The target is a T9SS type A sorting domain-containing protein from unclassified Aureispira.

Target sequence: MMDLSYELPEGLEKGQLVVTSTTGARMTQVALRNNVGQLTLNTKEWVSGIYFATLFCEGQEAKVFKIVIQK

Starting antibody Fv, numbered sequentially along its heavy (HC) and light (LC) chains: VH: EVQLEESGPELVRPGTSVKISCKASGYTFTNSFTGWVKQRPGHGFEWIGDIRPGDGYTTNNEKFRGKAILTADTSSSTAYMQLSSLTSEDSAVYFCAREDGNSAPGHYWGQGTSVTVSS VL: DIVLTQAAFSNPVTLGASASISCRSSKSLVNGFGITYLYWYLQKPGQSPQLLIYQASNRASGAPDRFSGSGSGTDFTLRISRVEAEDVGVYYCAQIYIYPATFGGGTKLEIK

Backbone model:
Amino acid sequence: MMDLSYELPEGLEKGQLVVTSTTGARMTQVALRNNVGQLTLNTKEWVSGIYFATLFCEGQEAKVFKIVIQK
Amino acid sequence: EVQLEESGPELVRPGTSVKISCKASGYTFTNSFTGWVKQRPGHGFEWIGDIRPGDGYTTNNEKFRGKAILTADTSSSTAYMQLSSLTSEDSAVYFCAREDGNSAPGHYWGQGTSVTVSS
Amino acid sequence: DIVLTQAAFSNPVTLGASASISCRSSKSLVNGFGITYLYWYLQKPGQSPQLLIYQASNRASGAPDRFSGSGSGTDFTLRISRVEAEDVGVYYCAQIYIYPATFGGGTKLEIK
């Protein structure tokens, strides 16, 4: 389990968080309905490695961060 | 080995519904997205949507709203797509594919299910 | 929706020669870390699509080493060195950067 805190760009109330592996395969996708919030990702089945969490707002990438899983 | 086995060809009448199955083996079905793609001659491929079977989360192409409903049965490791209100425009080959996060997306495909809508 | 544009036919090539297939995207497919979400598939007659290239330039497991991909942002190329008869089919580019995922119209490889 991994807890994330997020904040959308000013004036935006919704978005999508998409997490992909290094090959671009989608690990999970979460609809974000608040400007600021928290969510928990179930990472139990994820192998050790690098993942990219991309925040999409209005159909565009607003932010992307790297997630490192070490097991 | 990863395998996706789709149900057999369907010949159906306009206005009816059909349900296509995709049985998965060789991987953890519940945590992998299973995607569905339509292929018609002259129209290429159209992505319909996908489902994560463990919680039933779906991502759907707006073009198929009201046409395709995606479900899954985790006890049988089988994904389903129901097509409703069939017309000749729904005559196509339908593929399921694994979009699992630890392999490249669309690396594994079913063999395709032919749906023919005719009177 | 992101539109991917391909020519319907490749320039005809002889067996053993090189072929190139182009794909153009209506929007950049590169994320903030430089990851490119463009994919190449081959569909041989009567078969399911098979993945050849993921993320613009990485060869998928099982794809012959004569296939390579390149490109930047919106313009992408699949190259086939030493074309073989088994390479006949339709080549599709696809993107999974912004949903809905979309495909190019396909390019049929012609051997003369």
């Amino acid at each position: 389990m991994m807890d994330l805190s997020y904040e959308l760009p000013e004036g935006l109330e919704k978005g999508q968080l998409v997490v992909t592996s290094t090959t671009g395969a989608r690990m999970t996708q979460v609809a974000l309905r608040n400007n600021v919030g928290q969510l928990t990702l179930n990472t139990k089945e994820w192998v050790s490695g690098i993942y990219f969490a991309t925040l999409f707002c209005e159909g565009q990438e607003a932010k992307v961060f790297k997630i490192v899983i070490q097991k | 080995e990863v395998q996706l086995e789709e149900s057999g060809p369907e010949l159906v009448r306009p206005g009816t519904s059909v349900k296509i199955s995709c049985k998965a083996s060789g991987y953890t079905f519940t945590n992998s997205f299973t995607g569905w793609v339509k292929q018609r001659p002259g129209h290429g491929f159209e992505w319909i949507g996908d489902i994560r079977p463990g919680d039933g989360y779906t991502t759907n192409n707006e073009k198929f709203r009201g046409k395709a409903i995606l479900t899954a049965d985790t006890s049988s490791s089988t994904a389903y797509m129901q097509l409703s209100s069939l017309t000749s425009e729904d005559s196509a080959v339908y593929f399921c594919a694994r979009e699992d996060g630890n392999s490249a997306p669309g690396h594994y495909w079913g063999q395709g299910t032919s749906v023919t809508v005719s009177s | 929706d992101i539109v991917l544009t391909q020519a319907a036919f490749s320039n005809p090539v002889t067996l053993g020669a090189s072929a190139s297939i182009s794909c153009r995207s209506s929007k950049s497919l590169v994320n903030g870390f430089g990851i490119t979400y463009l994919y190449w598939y081959l569909q041989k007659p009567g078969q399911s699509p098979q993945l050849l290239i993921y993320q613009a330039s990485n060869r998928a497991s099982g794809a012959p080493d004569r296939f390579s991909g390149s490109g930047s942002g919106t313009d992408f190329t699949l190259r086939i060195s030493r074309v073989e008869a088994e390479d006949v089919g339709v080549y599709y580019c696809a993107q999974i950067y912004i949903y809905p995922a979309t495909f190019g119209g396909g390019t049929k490889l012609e051997i003369k």

All structures and binding effects here are computed, and only experiments could confirm them.

## Design 1

If HC Asn31Arg + HC Thr59Val is applied, predicted binding goes down. In the parent sequence, HC Asn31 in CDR-H1 rests against target Glu45, while HC Thr59 in CDR-H2 only grazes target Arg26 and Gln29. Arginine could in principle pair with the glutamate, but the variant has no reliable pose to show which mutation hurts.

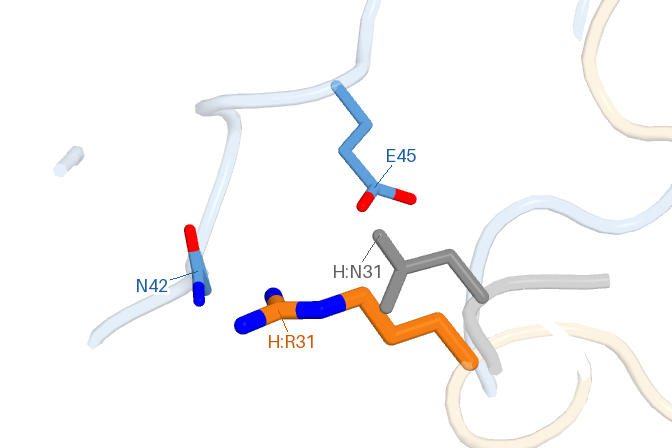
HC Asn31Arg near target Asn42 and Glu45, with the old side chain gray, the new one orange and target residues blue. Each close-up shows one of several predicted models, with close polar atoms joined by dashes; the text follows the consensus of the predictions, so the two can differ.

## Design 2

Given LC Phe33Tyr + LC Tyr37Phe, the model expects essentially unaltered binding. Both sit in CDR-L1. LC Tyr33 keeps the ring's contacts with target Phe52, Val64, Phe65 and Lys66 and adds a hydrogen bond to the Lys66 backbone. LC Phe37 still meets target Gly24 but loses the hydrogen bond and packing with Thr20. The two hydroxyl changes may offset each other.

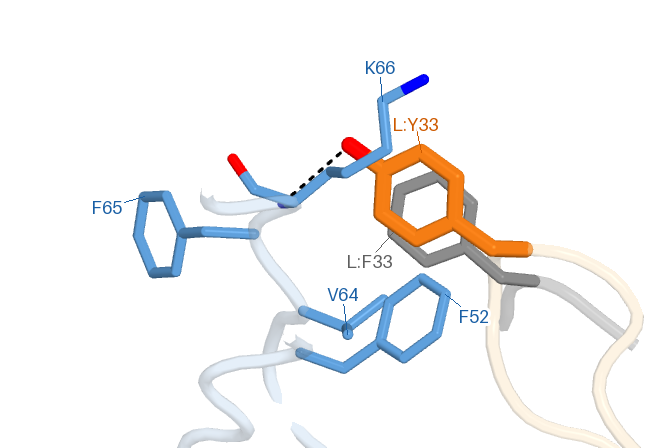
LC Phe33Tyr beside target Phe52, Val64, Phe65 and Lys66.

## Design 3

In the LC Phe33Val + LC Tyr54Phe variant, the modelled interaction is roughly preserved. The smaller valine reaches only target Phe52 and Val64, suggesting that these are the part of the hydrophobic patch most worth covering. Framework residue LC 54 lies against target Thr23 with or without its hydroxyl. The parent sequence stays.

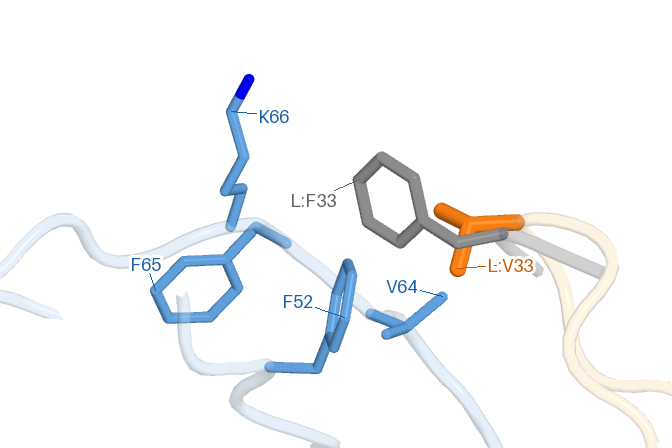
LC Phe33Val beside target Phe52, Val64, Phe65 and Lys66.

## Design 4

HC Asp100His + LC Phe33Tyr + LC Ile98Tyr versus the parent sequence: far stronger predicted binding. In CDR-L3, LC Tyr98 packs against target Phe56, which isoleucine only brushed, plausibly because the ring reaches farther. LC Tyr33 covers the same patch as before. In CDR-H3, HC His100 removes a negative charge but makes only glancing contact with target Ala25 and Arg26.

Elsewhere, hydrogen bonds form from HC Asn31, HC Tyr57 and LC Lys27 to target Glu45, Gln29 and Gln60, respectively. No single mutation can take the credit, and all three enter the parent sequence.

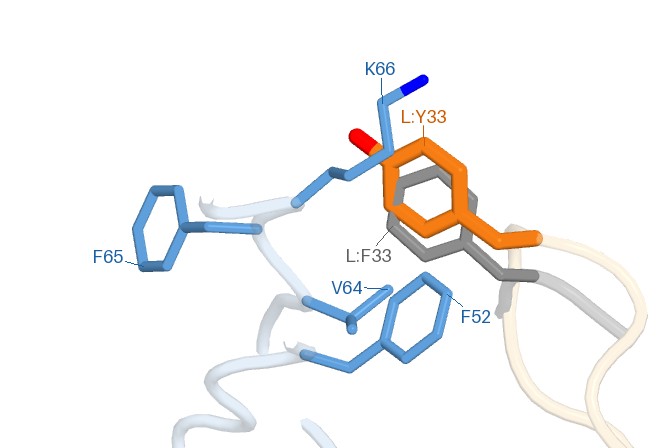
LC Phe33Tyr with target Phe52, Val64, Phe65 and Lys66.

## Design 5

In the LC Tyr98Phe variant, predicted recognition is poorer than in the parent sequence. Either ring packs against target Phe56, and the lost hydroxyl had no evident hydrogen-bond partner on the target. Tyrosine is preferred here, but the contacts do not explain why.

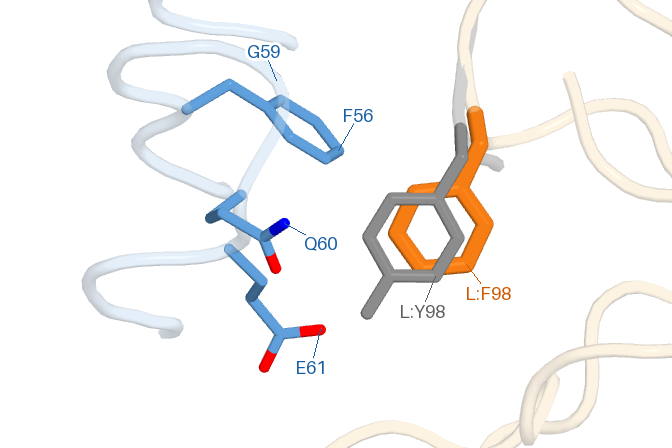
LC Tyr98Phe near target Phe56, Gly59, Gln60 and Glu61.

## Design 6

The predicted affinity conferred by LC Gly32Asp + LC Tyr33Phe + LC Tyr37Leu falls far below that of the parent sequence. No dependable pose emerges. LC Gly32 lies close to target Glu61, so aspartate may be repelled there, while leucine cannot supply the hydrogen bond from LC Tyr37 to target Thr20. LC Phe33 seems a less likely cause, having fitted its patch in the starting design.

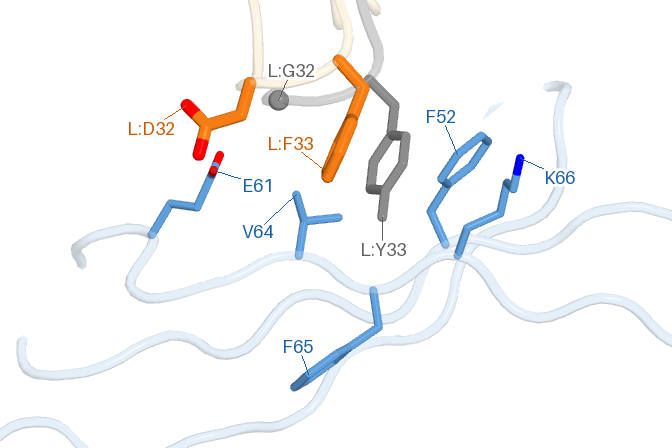
LC Tyr33Phe + LC Gly32Asp laid onto the parent pose, by target Phe52, Glu61, Val64, Phe65 and Lys66.

## Design 7

If HC Asn31Met + HC Phe33Val + HC Ser103Tyr is applied, predicted binding drops sharply. The complex cannot be modelled with confidence. Methionine gives up the hydrogen bond to target Glu45, and valine removes the CDR-H1 ring lying against target Arg26 and Thr28. Tyrosine may crowd the spot where the HC Ser103 backbone bonds to target Thr23.

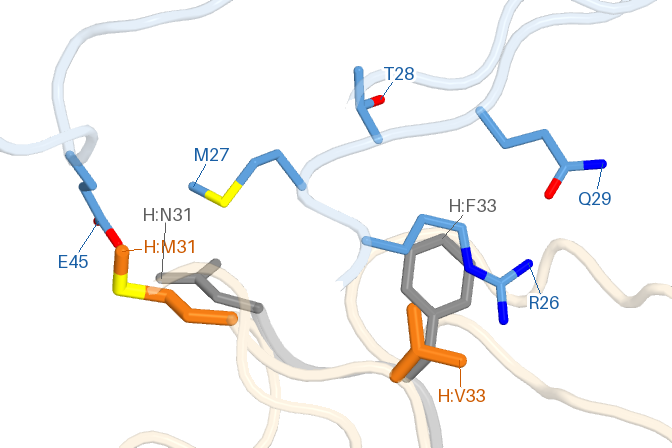
HC Phe33Val + HC Asn31Met laid onto the parent pose, by target Arg26, Met27, Thr28, Gln29 and Glu45.

## Design 8

Given HC Thr59Tyr + LC Gln55Phe, the model expects greatly diminished binding. Both rings find contacts: HC Tyr59 with target Gln29, and LC Phe55 in CDR-L2 with target Thr22, Thr23 and Gly24. However, the hydrogen bond from LC Gln55 to the target Thr22 backbone disappears. Extra packing may be poor compensation for leaving a polar backbone group unpaired.

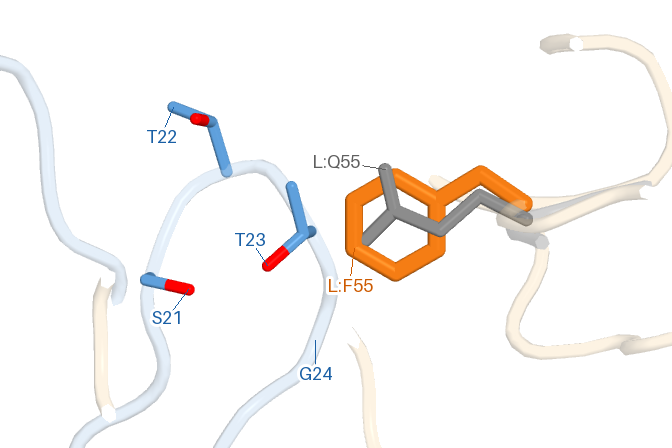
LC Gln55Phe against target Ser21, Thr22, Thr23 and Gly24.

## Design 9

In the HC Gly101Ala + HC Pro105Phe + LC Tyr99Asp variant, the modelled interaction is severely weakened. There is no trustworthy pose. In the parent sequence, the HC Gly101 backbone bonds to target Ser21, and LC Tyr99 bonds to target Arg26. Replacing both the flexible glycine and the rigid proline may reshape CDR-H3, though the aspartate's share of the loss is unknown.

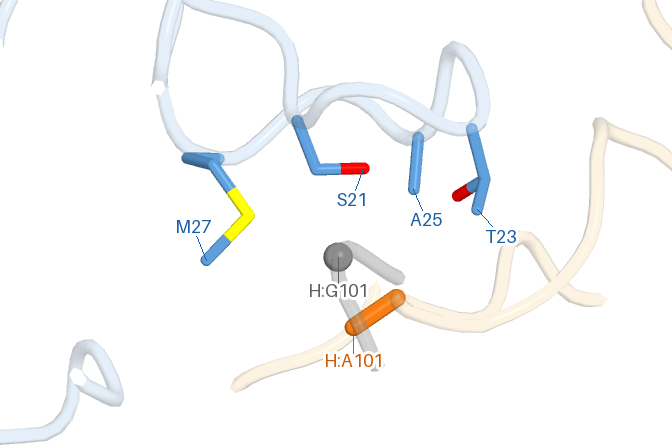
HC Gly101Ala near target Ser21, Thr23, Ala25 and Met27.

## Design 10

HC Tyr57Leu + HC Glu99His + LC Tyr99Pro versus the parent sequence: much weaker predicted binding. HC Leu57 in CDR-H2 still touches target Gln29 but cannot hydrogen-bond to it or to Gln16. HC His99 loses the glutamate's salt bridge and backbone hydrogen bond with target Arg26. LC Pro99 also lets go of that arginine, contacting target Phe56 instead. The lost polar pairings probably outweigh the new contacts.

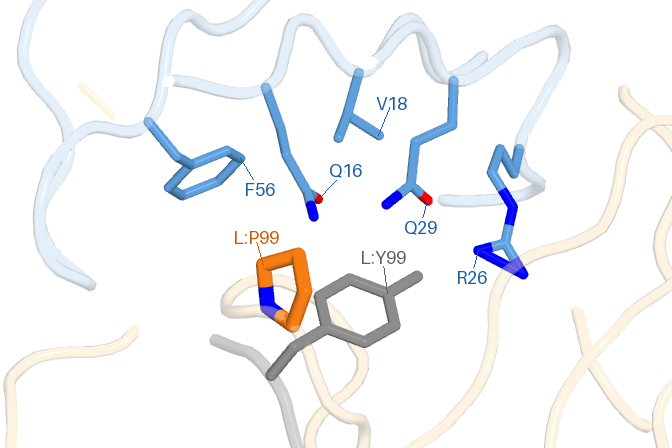
LC Tyr99Pro with target Gln16, Val18, Arg26, Gln29 and Phe56.

## Design 11

In the HC Phe33Tyr + LC Tyr33Phe variant, computed recognition is poorer than in the parent sequence. LC Phe33 covers the same target patch. HC Tyr33 stays on target Arg26 and gains a bond to the Gln29 backbone, but leaves Thr28. HC Tyr57 meanwhile loses its hydrogen bonds to target Gln16 and Gln29, so the added hydroxyl may disturb its neighbors.

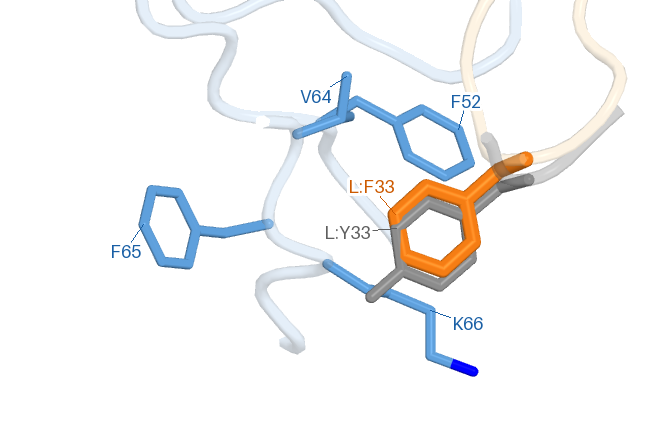
LC Tyr33Phe beside target Phe52, Val64, Phe65 and Lys66.

## Design 12

The predicted affinity conferred by HC Asp50Glu + HC Arg52Ile + LC Tyr37Ser trails far behind that of the parent sequence. No convincing pose is found. In CDR-H2, glutamate lengthens the side chain that forms a salt bridge with target Arg26, and isoleucine cannot keep the hydrogen bond to target Thr28. LC Ser37 is probably too short to reach target Thr20. Any of these could contribute.

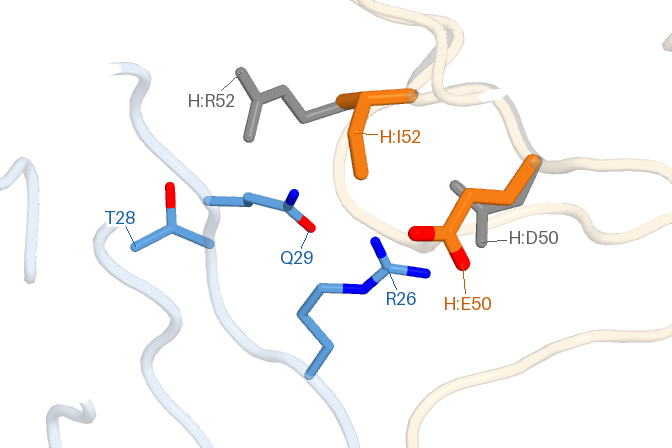
HC Arg52Ile + HC Asp50Glu laid onto the parent pose, by target Arg26, Thr28 and Gln29.

## Design 13

If HC Tyr57His is applied, predicted binding goes down. Tyrosine packs against target Gln29 and hydrogen-bonds to both it and Gln16, whereas histidine only skims Gln29. Although polar and aromatic, the shorter side chain apparently cannot span the two glutamines.

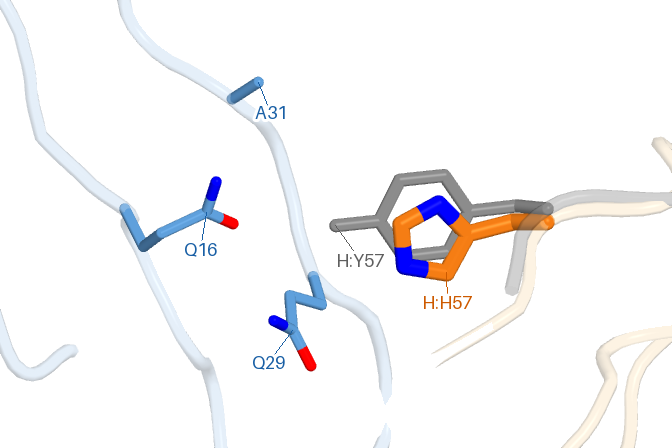
HC Tyr57His near target Gln16, Gln29 and Ala31.

## Design 14

Given HC Tyr57Arg, the model expects markedly diminished binding. Arginine has length and hydrogen-bond donors, yet yields no reliable pose. Together with the leucine and histidine variants, this suggests that target Gln16 and Gln29 suit a neutral ring with a polar tip.

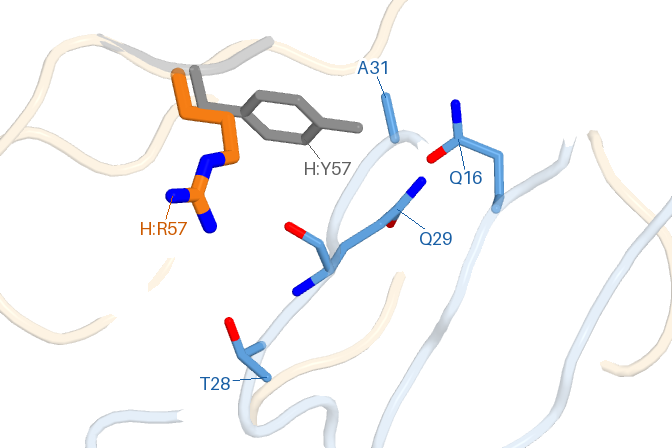
HC Tyr57Arg laid onto the parent pose, by target Gln16, Thr28, Gln29 and Ala31.

## Design 15

In the HC Asn102Asp + LC Tyr39Leu variant, the modelled interaction is strengthened. In the parent sequence, HC Asn102 in CDR-H3 just grazes target Val47, and LC Tyr39 in CDR-L1 is marginal at target Thr23 and Gly24. Neither replacement makes lasting contact with the target, so the contacts leave the gain unexplained. Both mutations are carried forward.

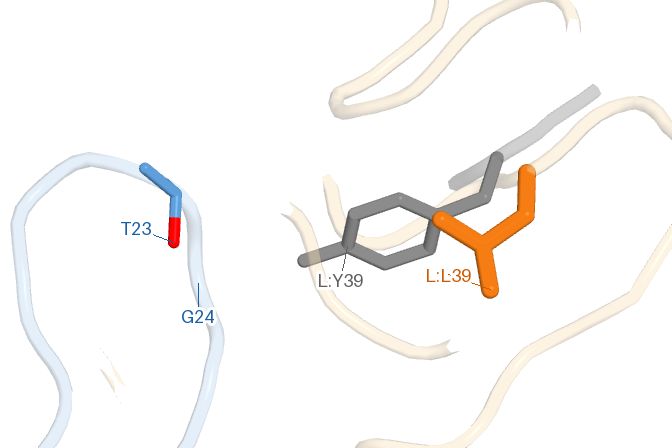
LC Tyr39Leu near target Thr23 and Gly24.

## Design 16

HC Asn31Leu + HC Pro105Ile + LC Tyr99Lys versus the parent sequence: far weaker predicted binding. HC Leu31 touches target Glu45 without the hydrogen bond, and HC Ile105 loses the proline's fit against target Thr23, Gly24 and Ala25. LC Lys99 replaces a hydrogen bond to target Arg26 with a nearby positive charge, which is likely repulsive. HC Glu99 also loses packing against that arginine.

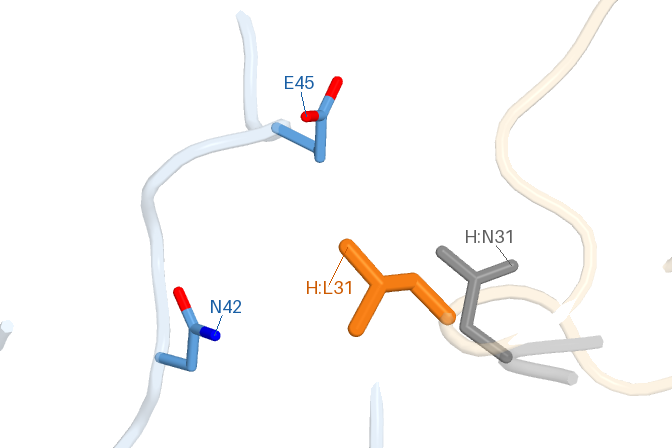
HC Asn31Leu near target Asn42 and Glu45.

## Design 17

In the HC Glu99Leu + LC Tyr97Leu variant, predicted recognition is much poorer than in the parent sequence. The pose becomes uncertain. Leucine can replace neither the HC Glu99 salt bridge to target Arg26 nor the hydrogen bond from LC Tyr97 to target Glu61. It also removes the CDR-L3 ring that lies against target Thr54 and Phe56.

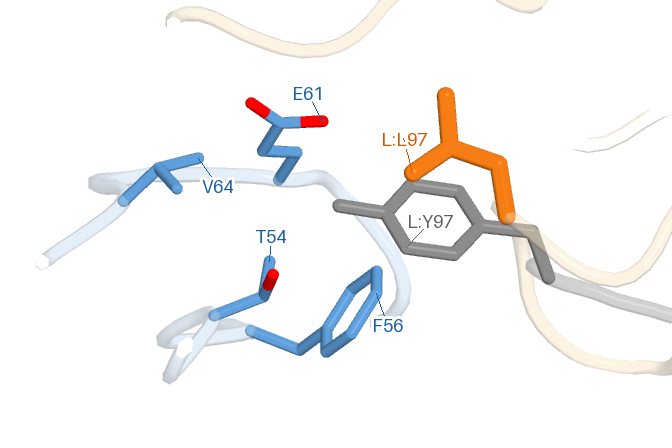
LC Tyr97Leu near target Thr54, Phe56, Glu61 and Val64.

## Design 18

The predicted affinity conferred by LC Tyr99Glu exceeds that of the parent sequence. The hydrogen bond to target Arg26 is lost and glutamate only brushes target Gln29, while LC Asn31 gains contact with target Val64. Negative charge may suit the surroundings of Arg26, although no new salt bridge appears. Aspartate here came with other mutations in Design 9, so it does not test that idea. LC Glu99 is kept.

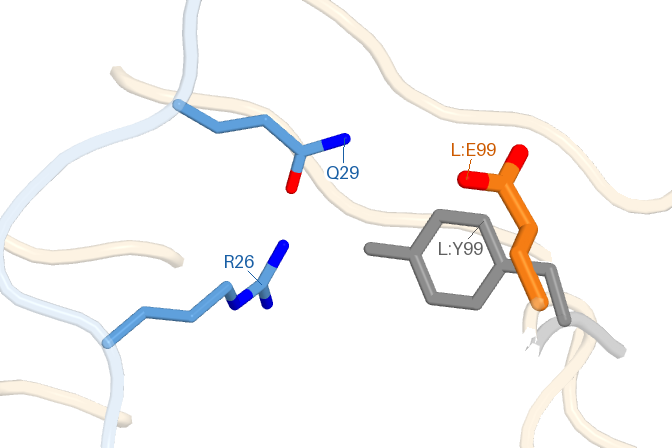
LC Tyr99Glu near target Arg26 and Gln29.

## What the predictions favor

The best design overall is Design 18, which has a confidently modelled interface and far better predicted binding than the start. It carries HC Asp100His + HC Asn102Asp + LC Phe33Tyr + LC Tyr39Leu + LC Ile98Tyr + LC Tyr99Glu.

Final sequence: VH: EVQLEESGPELVRPGTSVKISCKASGYTFTNSFTGWVKQRPGHGFEWIGDIRPGDGYTTNNEKFRGKAILTADTSSSTAYMQLSSLTSEDSAVYFCAREHGDSAPGHYWGQGTSVTVSS VL: DIVLTQAAFSNPVTLGASASISCRSSKSLVNGYGITYLLWYLQKPGQSPQLLIYQASNRASGAPDRFSGSGSGTDFTLRISRVEAEDVGVYYCAQIYYEPATFGGGTKLEIK

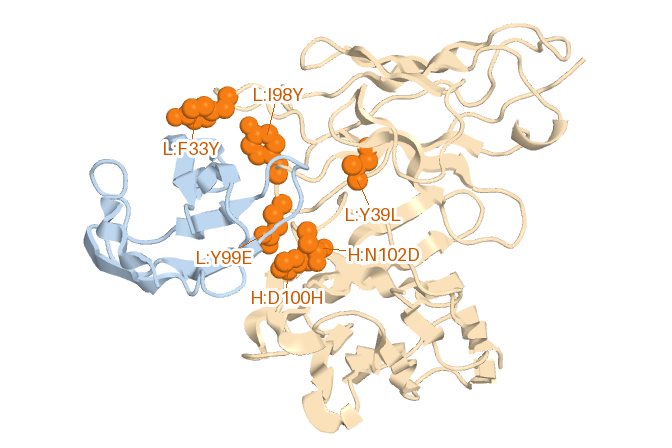
The final complex, with the target pale blue, the binder pale orange and side chains that differ from the start as orange spheres.

The predictions favor acidic partners for target Arg26: HC Asp50 and HC Glu99 form salt bridges, with HC Phe33 packed alongside, and LC 99 does best as glutamate. The target loop from Ser21 to Ala25 is held by backbone bonds from HC Gly101 and HC Ser103, the compact HC Pro105 and the polar LC Gln55.

Tyrosine is favored at HC 57 for target Gln16 and Gln29, and at LC 98 for target Phe56. LC Tyr37 and LC Tyr97 likewise pair packing with hydrogen bonds, to target Thr20 and Glu61. LC 33 needs to cover target Phe52 and Val64 but appears tolerant of size. HC Asn31 and HC Arg52 supply polar partners for target Glu45 and Thr28.

On evidence drawn largely from combined mutations, the predictions argue against added positive charge near target Arg26, added negative charge beside target Glu61, extra bulk at HC 101, 103 and 105, and trading these hydrogen bonds and salt bridges for hydrophobic contact.